# Swapping side chains on a two-helix minibinder against a Dps family protein

The target is a bacterial Dps family protein, possibly one domain of it.

Target sequence: METVKKMNSYLADLAVMNVKLHNLHWNVVGKQFVSIHKFTEELYEDLFEKYDAVAEELKMLGEIPASTMVEYLKITDVKEESPRAFTVEEVLDHLVSDLNILKTKALHIRKSASEEDSFAVANMMEDHSSEYNKNLWFLKAMLAA

Starting binder, a 78-residue minibinder: SREEAELRALFRALRRSKIRNLRRQIARLAAELRAAEDGGSGPGGNPEYLFFARLRLRKLERMLVIELLKAWADDADD

Structure prediction before any mutation:
Amino acid sequence: METVKKMNSYLADLAVMNVKLHNLHWNVVGKQFVSIHKFTEELYEDLFEKYDAVAEELKMLGEIPASTMVEYLKITDVKEESPRAFTVEEVLDHLVSDLNILKTKALHIRKSASEEDSFAVANMMEDHSSEYNKNLWFLKAMLAA
Amino acid sequence: SREEAELRALFRALRRSKIRNLRRQIARLAAELRAAEDGGSGPGGNPEYLFFARLRLRKLERMLVIELLKAWADDADD
């Protein structure tokens, strides 16, 4: 119950991030364009796989995952940006903020799933958190440059 | 330049992390499937679950092949 609500909230973030990452991917400007273009592509592919995996775990729990954009926009904590040019620093700042949202939700799901003995879900959230840590490390290194 | 070399090293490190994570996920799922096949009635003993778990394993394996090819391409740009 508690885990399912958290998973739907996380699923909404992952869905909205797909659209937001494409906006950043297309519209970044600056000398590091190629690196950011590549990183955002890698990231939206990775997050889309996570999106599918989380939804399928909900199905295996006997649930119907949240699966409309209207519902996602109501429950997401990810802030959309209007289409525009973004500097590299703006993109990096958005990504740090958004990945911290995703990481926090993954850790909350892991805790709840562990308390409910839902080990498949807990293991998946550990994997997600580890990957977000590496992404955040990459972003921090880019911001220091 | 030095900055370009550092960025390439960061991308390679991220790639290696993705590969390591995929290998771990594959190993964990493969072990789960072997245990279910040998024991018959664990949490994954449901034939429908086992069918989808095998499909997921194949998907992870394809993802790993793609990442390994990308890693090979990264090294060729040295």
């Amino acid at each position: 119950m508690e885990t399912v609500k958290k998973m739907n909230s996380y699923l909404a973030d992952l869905a909205v991030m797909n659209v937001k990452l494409h906006n950043l991917h297309w519209n970044v400007v600056g000398k590091q364009f190629v690196s950011i273009h590549k990183f955002t592509e890698e990231l939206y592919e990775d997050l889309f796989e996570k999106y599918d995996a989380v939804a399928e775990e909900l199905k295996m729990l006997g649930e119907i995952p949240a699966s409309t954009m209207v519902e996602y926009l109501k429950i997401t904590d990810v802030k959309e940006e209007s289409p525009r040019a973004f500097t590299v620093e703006e993109v990096l700042d958005h990504l740090v903020s958004d990945l911290n949202i995703l990481k926090t939700k993954a850790l909350h799901i892991r805790k709840s799933a562990s308390e409910e003995d839902s080990f498949a879900v807990a293991n998946m959230m550990e994997d997600h958190s580890s990957e977000y840590n590496k992404n955040l490390w990459f972003l921090k290194a880019m911001l220091a440059a | 330049s030095r900055e370009e070399a550092e960025l390439r090293a960061l991308f390679r490190a991220l790639r290696r992390s993705k590969i390591r994570n995929l290998r771990r996920q594959i190993a964990r799922l493969a072990a789960e499937l072997r245990a279910a096949e040998d024991g018959g009635s664990g949490p994954g003993g449901n034939p429908e679950y086992l069918f989808f778990a095998r499909l997921r394993l194949r998907k992870l394996e394809r993802m790993l092949v793609i990442e390994l090819l990308k890693a090979w391409a990264d090294d060729a740009d040295d």

Every structure, contact and binding outcome described here is computed by a model; none has been measured.

## F11Y

The first mutant changes the starting design, which is the running best for now. F11 sits on the binder's first helix and packs against the target's S35, K38, F39 and F138. The swap to tyrosine keeps the aromatic ring and adds a hydroxyl.

F11Y / the target: predicted unfavorable. The starting design remains the running best.

Y11 still packs on the target's K38 and F39 and gains a hydrogen bond to E42, but it loses S35 and F138. Elsewhere, the binder's K59 loses its salt bridge with the target's E49. A likely reason is that a polar group suits this largely greasy spot poorly, and one new hydrogen bond does not repay the lost packing.

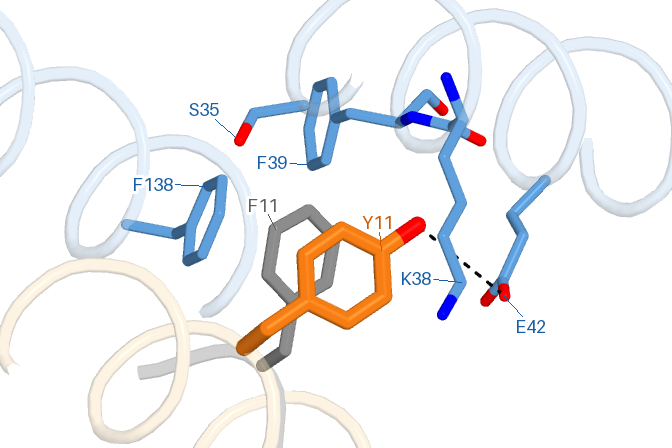
F11Y on the binder, with the old side chain in gray, the new one in orange and the target's S35, K38, F39, E42 and F138 in blue. Dashes in these pictures mark polar contacts in a single prediction; the text counts only contacts that most of the models share.

## S17E

S17 lies further along the binder's first helix, where its small side chain packs on the target's K134. The swap puts a longer, negatively charged glutamate beside that lysine.

So, the S17E variant versus the running best: it is predicted to bind weaker. S17 stays.

E17 still packs on K134, yet the model shows no salt bridge between them, despite their opposite charges. The binder's F52 also picks up packing on the target's M60. Neither contact explains the loss, so the cause stays open.

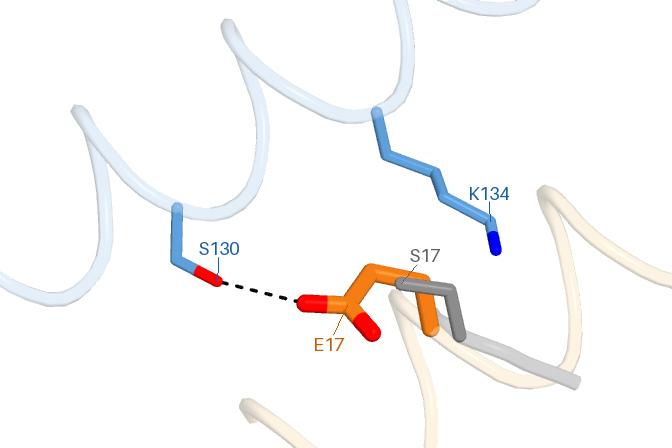
S17E on the binder, beside the target's S130 and K134.

## R28I with R56M

This mutant removes two positive charges at once. R28, on the first helix, packs on the target's N123 and forms a salt bridge with D127. R56, on the second helix, has only marginal contact with the target's A53. Isoleucine and methionine replace them.

If R28I and R56M are made together, binding to the target is likely to be much poorer. Both arginines stay.

The model does not settle on a reliable placement for this mutant, so its new contacts cannot be read. Losing the charge pairing between R28 and D127 may contribute, but the pair of swaps cannot show which one does the harm.

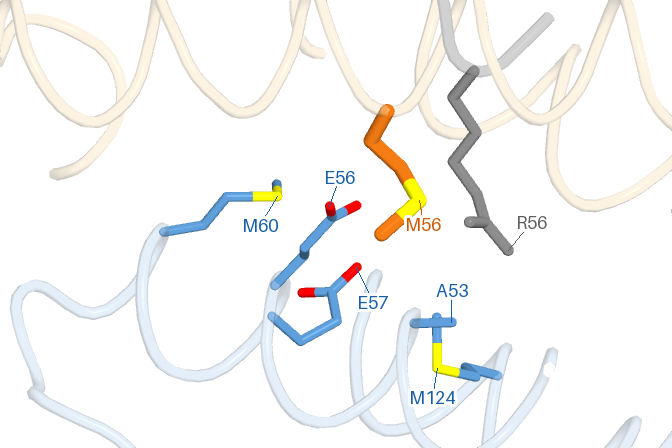
R56M on the binder, near the target's A53, E56, E57, M60 and M124.

## A13E

A13 is on the first helix, and its short side chain packs on the target's W137. The swap extends it into a glutamate.

A13E / the target: predicted favorable. The mutant becomes the running best, and E13 is carried forward.

E13 keeps the packing on W137 and adds both packing and a salt bridge with the target's K134. The likely gain is electrostatic: an acid now pairs with a lysine that alanine could not engage. The contrast with S17E is useful, because there an acid near the same lysine forms no such bridge.

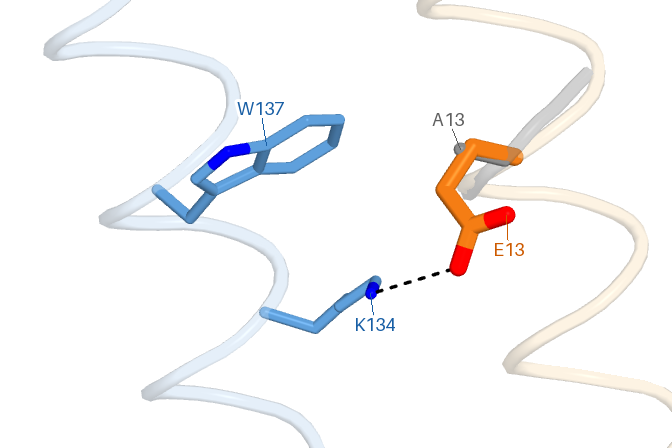
A13E on the binder, beside the target's K134 and W137.

## F11M with P43S

Position 11 changes again, now in the background that carries E13. F11 packs on the target's S35, K38, F39 and F138; methionine is also nonpolar but has no ring. P43, in the loop between the binder's helices, has no lasting contact with the target and becomes serine.

So, the F11M and P43S variant versus the running best: it is predicted to bind weaker. Neither swap is kept.

M11 holds K38, F39 and F138 but loses S35. The binder's L10 also loses the target's A141, and its D74 loses a salt bridge with K38. S43 touches the target no more than P43 did. Loss of the aromatic ring is a plausible reason, though this mutant alone cannot separate the two swaps.

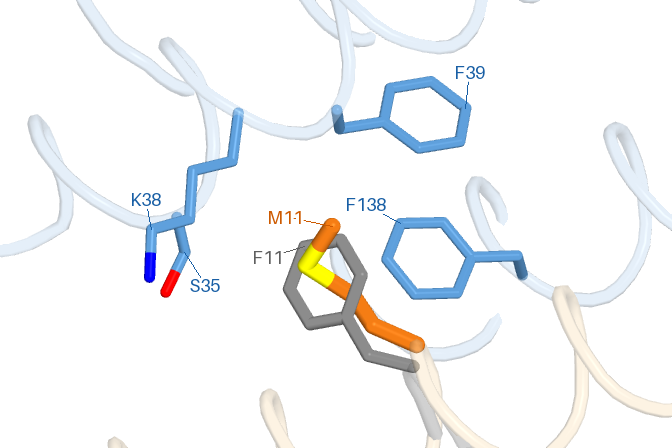
F11M on the binder, with the target's S35, K38, F39 and F138.

## L7F with F11M

Here the ring moves, in effect, by one helical turn. L7, near the start of the first helix, packs on the target's M142 and becomes phenylalanine, while F11, with its contacts to S35, K38, F39 and F138, becomes methionine.

If L7F and F11M are made together, binding to the target is likely to be comparable. The running best does not change.

F7 reaches the target's S35, K38 and F138 as well as M142. M11 keeps F138 and touches E42, but loses S35, K38 and F39. The binder's R24 also loses its salt bridge with the target's D127. One reading is that new aromatic packing at position 7 offsets what is lost at position 11, but the pair does not prove it.

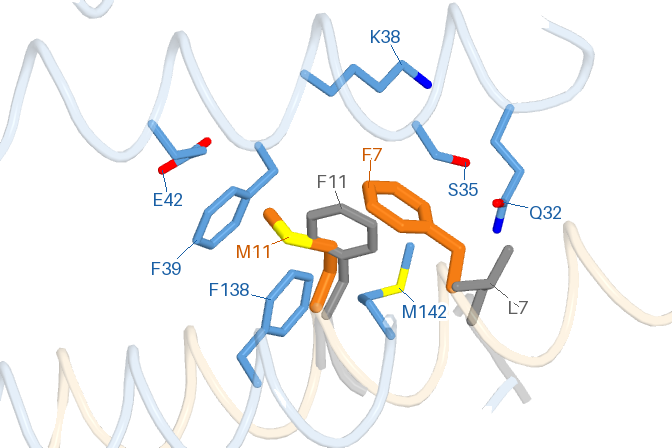
L7F and F11M on the binder, with the target's Q32, S35, K38, F39, E42, F138 and M142.

## R56I

R56 on the second helix is now tested alone. In the running best it only grazes the target's A53 and M124. Isoleucine is nonpolar and uncharged.

R56I / the target: predicted strongly unfavorable. R56 stays.

I56 packs on the target's E56 and M60, but the whole binder shifts. Its L7 trades M142 for S35 and F39, its L10 loses W137 and A141, and its E3 now packs on Q32. The likely problem is a greasy side chain replacing a positive one in an acidic neighborhood, with the local packing gained failing to make up for contacts lost elsewhere.

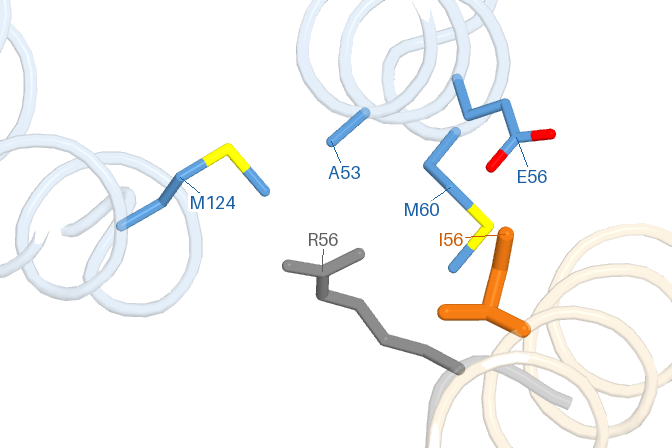
R56I on the binder, near the target's A53, E56, M60 and M124.

## R56E

The same arginine, with the same slight contacts to A53 and M124, now becomes glutamate, which reverses its charge.

So, the R56E variant versus the running best: it is predicted to bind far weaker. The arginine stays again.

The binder's new E56 sits close to the target's own E56, two negative charges near each other. Repulsion is the natural inference. Together with R56I, this suggests that the positive charge matters here even when the arginine's direct contacts look slight.

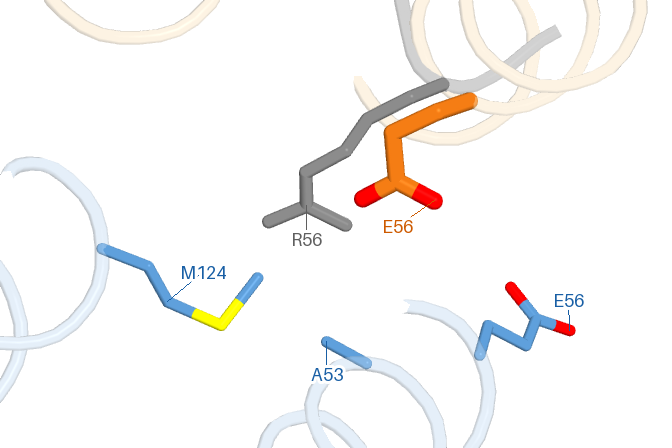
R56E on the binder, near the target's A53, E56 and M124.

## R15E with S17T

R15, on the first helix, forms a salt bridge with the target's E42 and becomes glutamate. S17, which packs on K134, becomes the slightly larger threonine.

If R15E and S17T are made together, binding to the target is likely to be much poorer. Neither is carried forward.

E15 has no lasting contact with the target. T17 packs on both E131 and K134, and the binder's N21 gains packing on D127 and a hydrogen bond to E131. Against that, L10 loses A141 and F11 loses S35. Swapping a base for an acid opposite E42 is the likeliest source of trouble, though the share due to S17T is unknown.

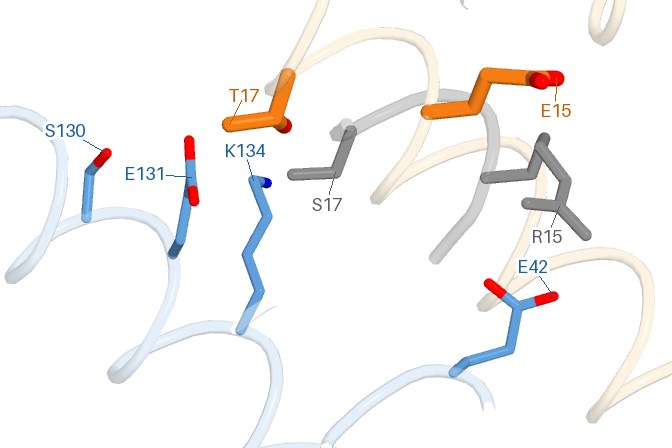
R15E and S17T on the binder, with the target's E42, S130, E131 and K134.

## F11M

This mutant makes the methionine swap alone, with L7 and P43 unchanged. F11 again starts with packing on S35, K38, F39 and F138.

F11M / the target: predicted unfavorable. F11 stays.

M11 keeps K38, F39 and F138 but loses S35. The binder's L10 loses A141, and the salt bridges from R24 to D127 and from D74 to K38 disappear. The single swap is enough to weaken predicted binding, so P43S is not needed to explain the earlier loss. Methionine's missing aromatic ring remains the simplest reason.

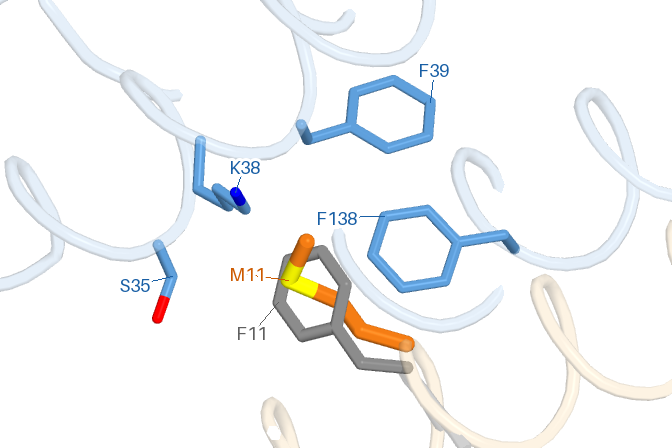
F11M alone on the binder, with the target's S35, K38, F39 and F138.

## L7F

The other half of that earlier pair now stands alone. L7 packs on the target's M142, and F11 is kept.

So, the L7F variant versus the running best: it is predicted to bind tighter. It becomes the running best, carrying F7 along with E13.

F7 packs on S35, K38, F138 and M142. The binder's L10 gains M142, while F11 gives up S35 and F39 and touches E42. The larger aromatic side chain probably helps by covering more of the target's surface. With both single swaps now seen, the pair's comparable result fits a gain at position 7 offset by a loss at position 11.

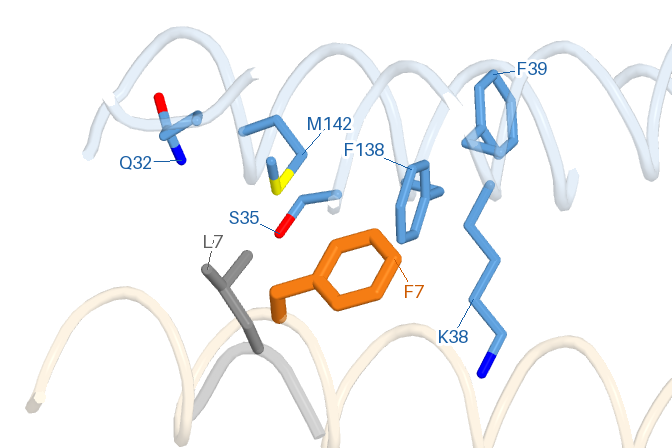
L7F on the binder, with the target's Q32, S35, K38, F39, F138 and M142.

## L10M

L10, on the first helix, packs on the target's W137, F138, A141 and M142. Methionine is also nonpolar, but more flexible.

If L10M is made, binding to the target is likely to be poorer. L10 stays.

M10 keeps F138 and A141 but loses W137 and M142. Leucine's branched shape probably fills this patch better than methionine's straight chain.

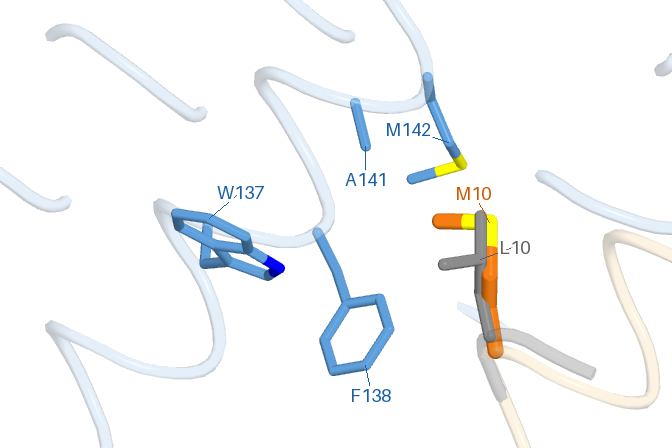
L10M on the binder, with the target's W137, F138, A141 and M142.

## R15Q

R15 forms a salt bridge with the target's E42. Glutamine stays polar but gives up the charge.

R15Q / the target: predicted unfavorable. R15 stays.

Q15 has no lasting contact with the target. Loss of the charge pairing is the likely reason, and it fits the poor result of the mutant that included R15E.

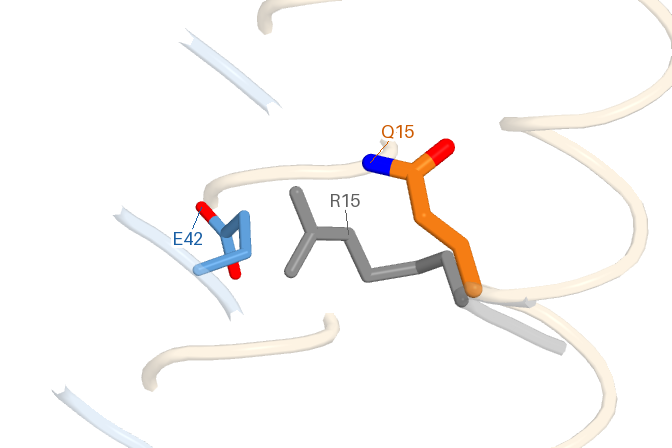
R15Q on the binder, beside the target's E42.

## N21I with R28Q

N21, on the first helix, makes only fleeting contact with the target's E131 and becomes isoleucine. R28, which packs on N123 and bridges to D127, becomes glutamine.

So, the N21I and R28Q variant versus the running best: it is predicted to bind weaker. Both original residues stay.

I21 packs on E131, while Q28 has no lasting contact. The binder's Q25 exchanges packing on D127 for a hydrogen bond to it, and L10 loses M142. The missing salt bridge from R28 may matter, as may a greasy side chain beside an acid; the two are not separated.

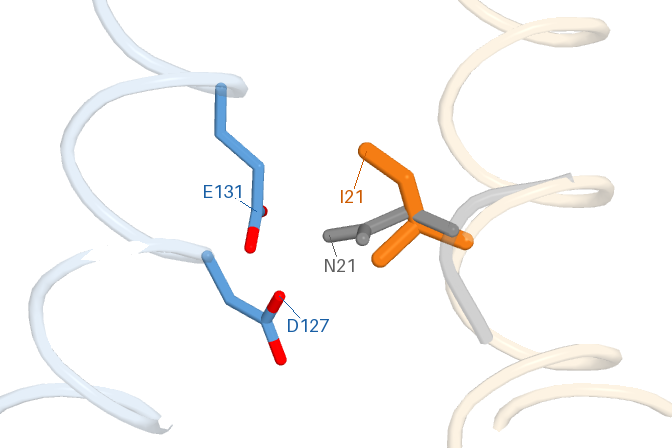
N21I on the binder, near the target's D127 and E131.

## R56Q

In the current running best, R56 forms a salt bridge with the target's E49. Glutamine keeps the polarity without the charge.

If R56Q is made, binding to the target is likely to be poorer. R56 stays.

Q56 makes only slight contact with the target's A53 and E56. Polarity alone seems not to replace a positive charge here, which agrees with the isoleucine and glutamate results.

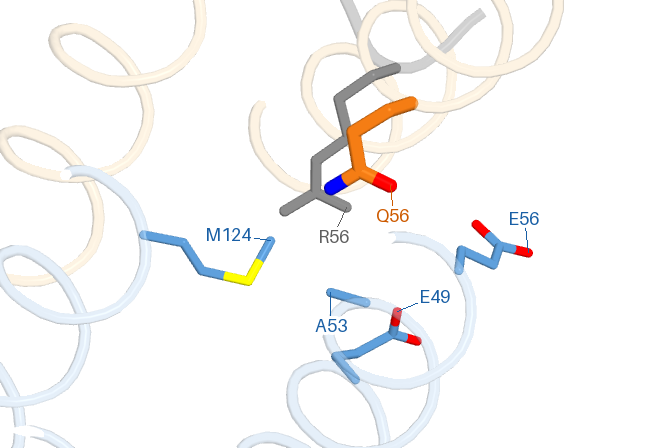
R56Q on the binder, near the target's E49, A53, E56 and M124.

## K70N

K70, on the second helix, forms salt bridges with the target's E42 and E45. Asparagine is shorter and uncharged.

K70N / the target: predicted unfavorable. K70 stays.

N70 only brushes E42. The binder's F11 regains packing on F39, but R15 now lies near the target's K38, which has the same charge. Losing the lysine's two charge pairings is the probable cause.

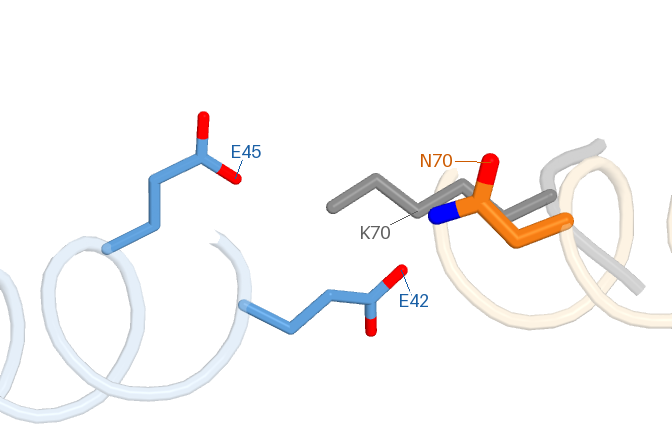
K70N on the binder, beside the target's E42 and E45.

## N21S with D74E

N21 touches the target's E131 only slightly and becomes the smaller serine. D74, near the end of the second helix, forms a salt bridge with K38 and becomes glutamate, one carbon longer with the same charge.

So, the N21S and D74E variant versus the running best: it is predicted to bind tighter. Both swaps are carried forward.

S21 packs on E131 and forms a hydrogen bond with it, while E74 keeps the salt bridge with K38. The binder's F11 regains F39, and K18 packs on E131 but also comes near the target's K50, a like charge. A small polar side chain beside E131 is a plausible help, but the credit cannot be divided between the swaps.

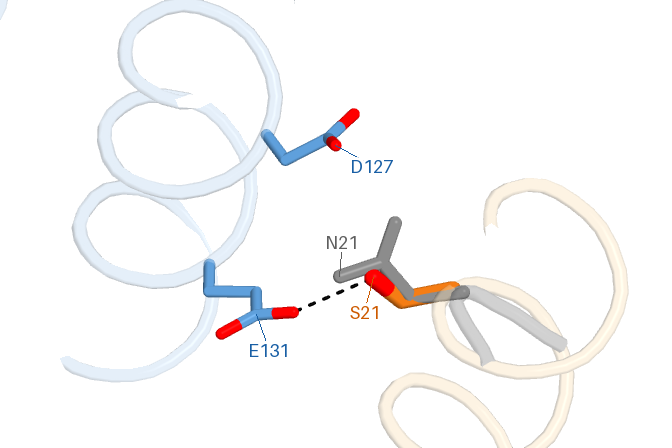
N21S on the binder, near the target's D127 and E131.

## The overall best

The last mutant is the overall best. It carries L7F, A13E, N21S and D74E, and its predicted binding is far better than that of the starting design.

Final binder: SREEAEFRALFRELRRSKIRSLRRQIARLAAELRAAEDGGSGPGGNPEYLFFARLRLRKLERMLVIELLKAWAEDADD

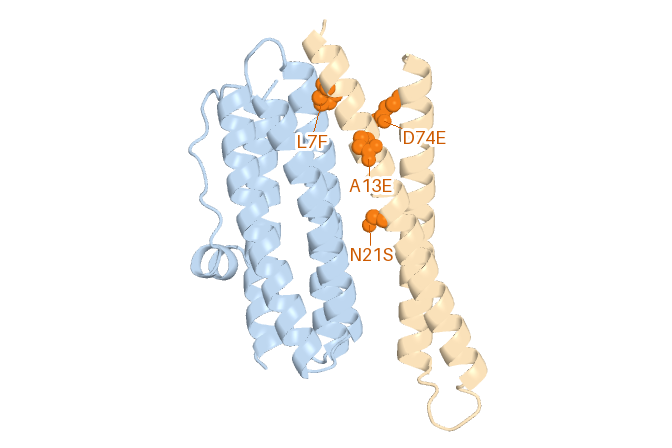
The whole final complex, with the target in pale blue, the binder in pale orange and the side chains that differ from the start as orange spheres.

## What this target wants from a binder

The predictions favor a greasy ridge on the binder's first helix, set against the target's F39, W137, F138, A141 and M142. Position 7 favors phenylalanine over leucine. Position 11 also favors phenylalanine: tyrosine adds polarity, methionine lacks the ring, and both are predicted to weaken binding. Position 10 favors leucine over methionine. L14 packs in the same area but is never varied.

Around that ridge, charge should complement charge. Glutamate at position 13 suits the target's K134, whereas glutamate at position 17 does not help, so an acid near a lysine is no guarantee. Positive side chains are favored at positions 15, 56 and 70, which face the target's acidic E42, E45 and E49. At position 56, neutral, greasy and acidic replacements are all predicted to do worse. Keeping R28 near D127 looks prudent, though it is only ever changed alongside another residue.

Serine at position 21 and an acid at position 74 suit E131 and K38 in the final model, but their separate contributions are unknown. What the predictions advise against is trimming the aromatic packing, or giving up positive charge where the target is acidic, for the sake of one new local contact.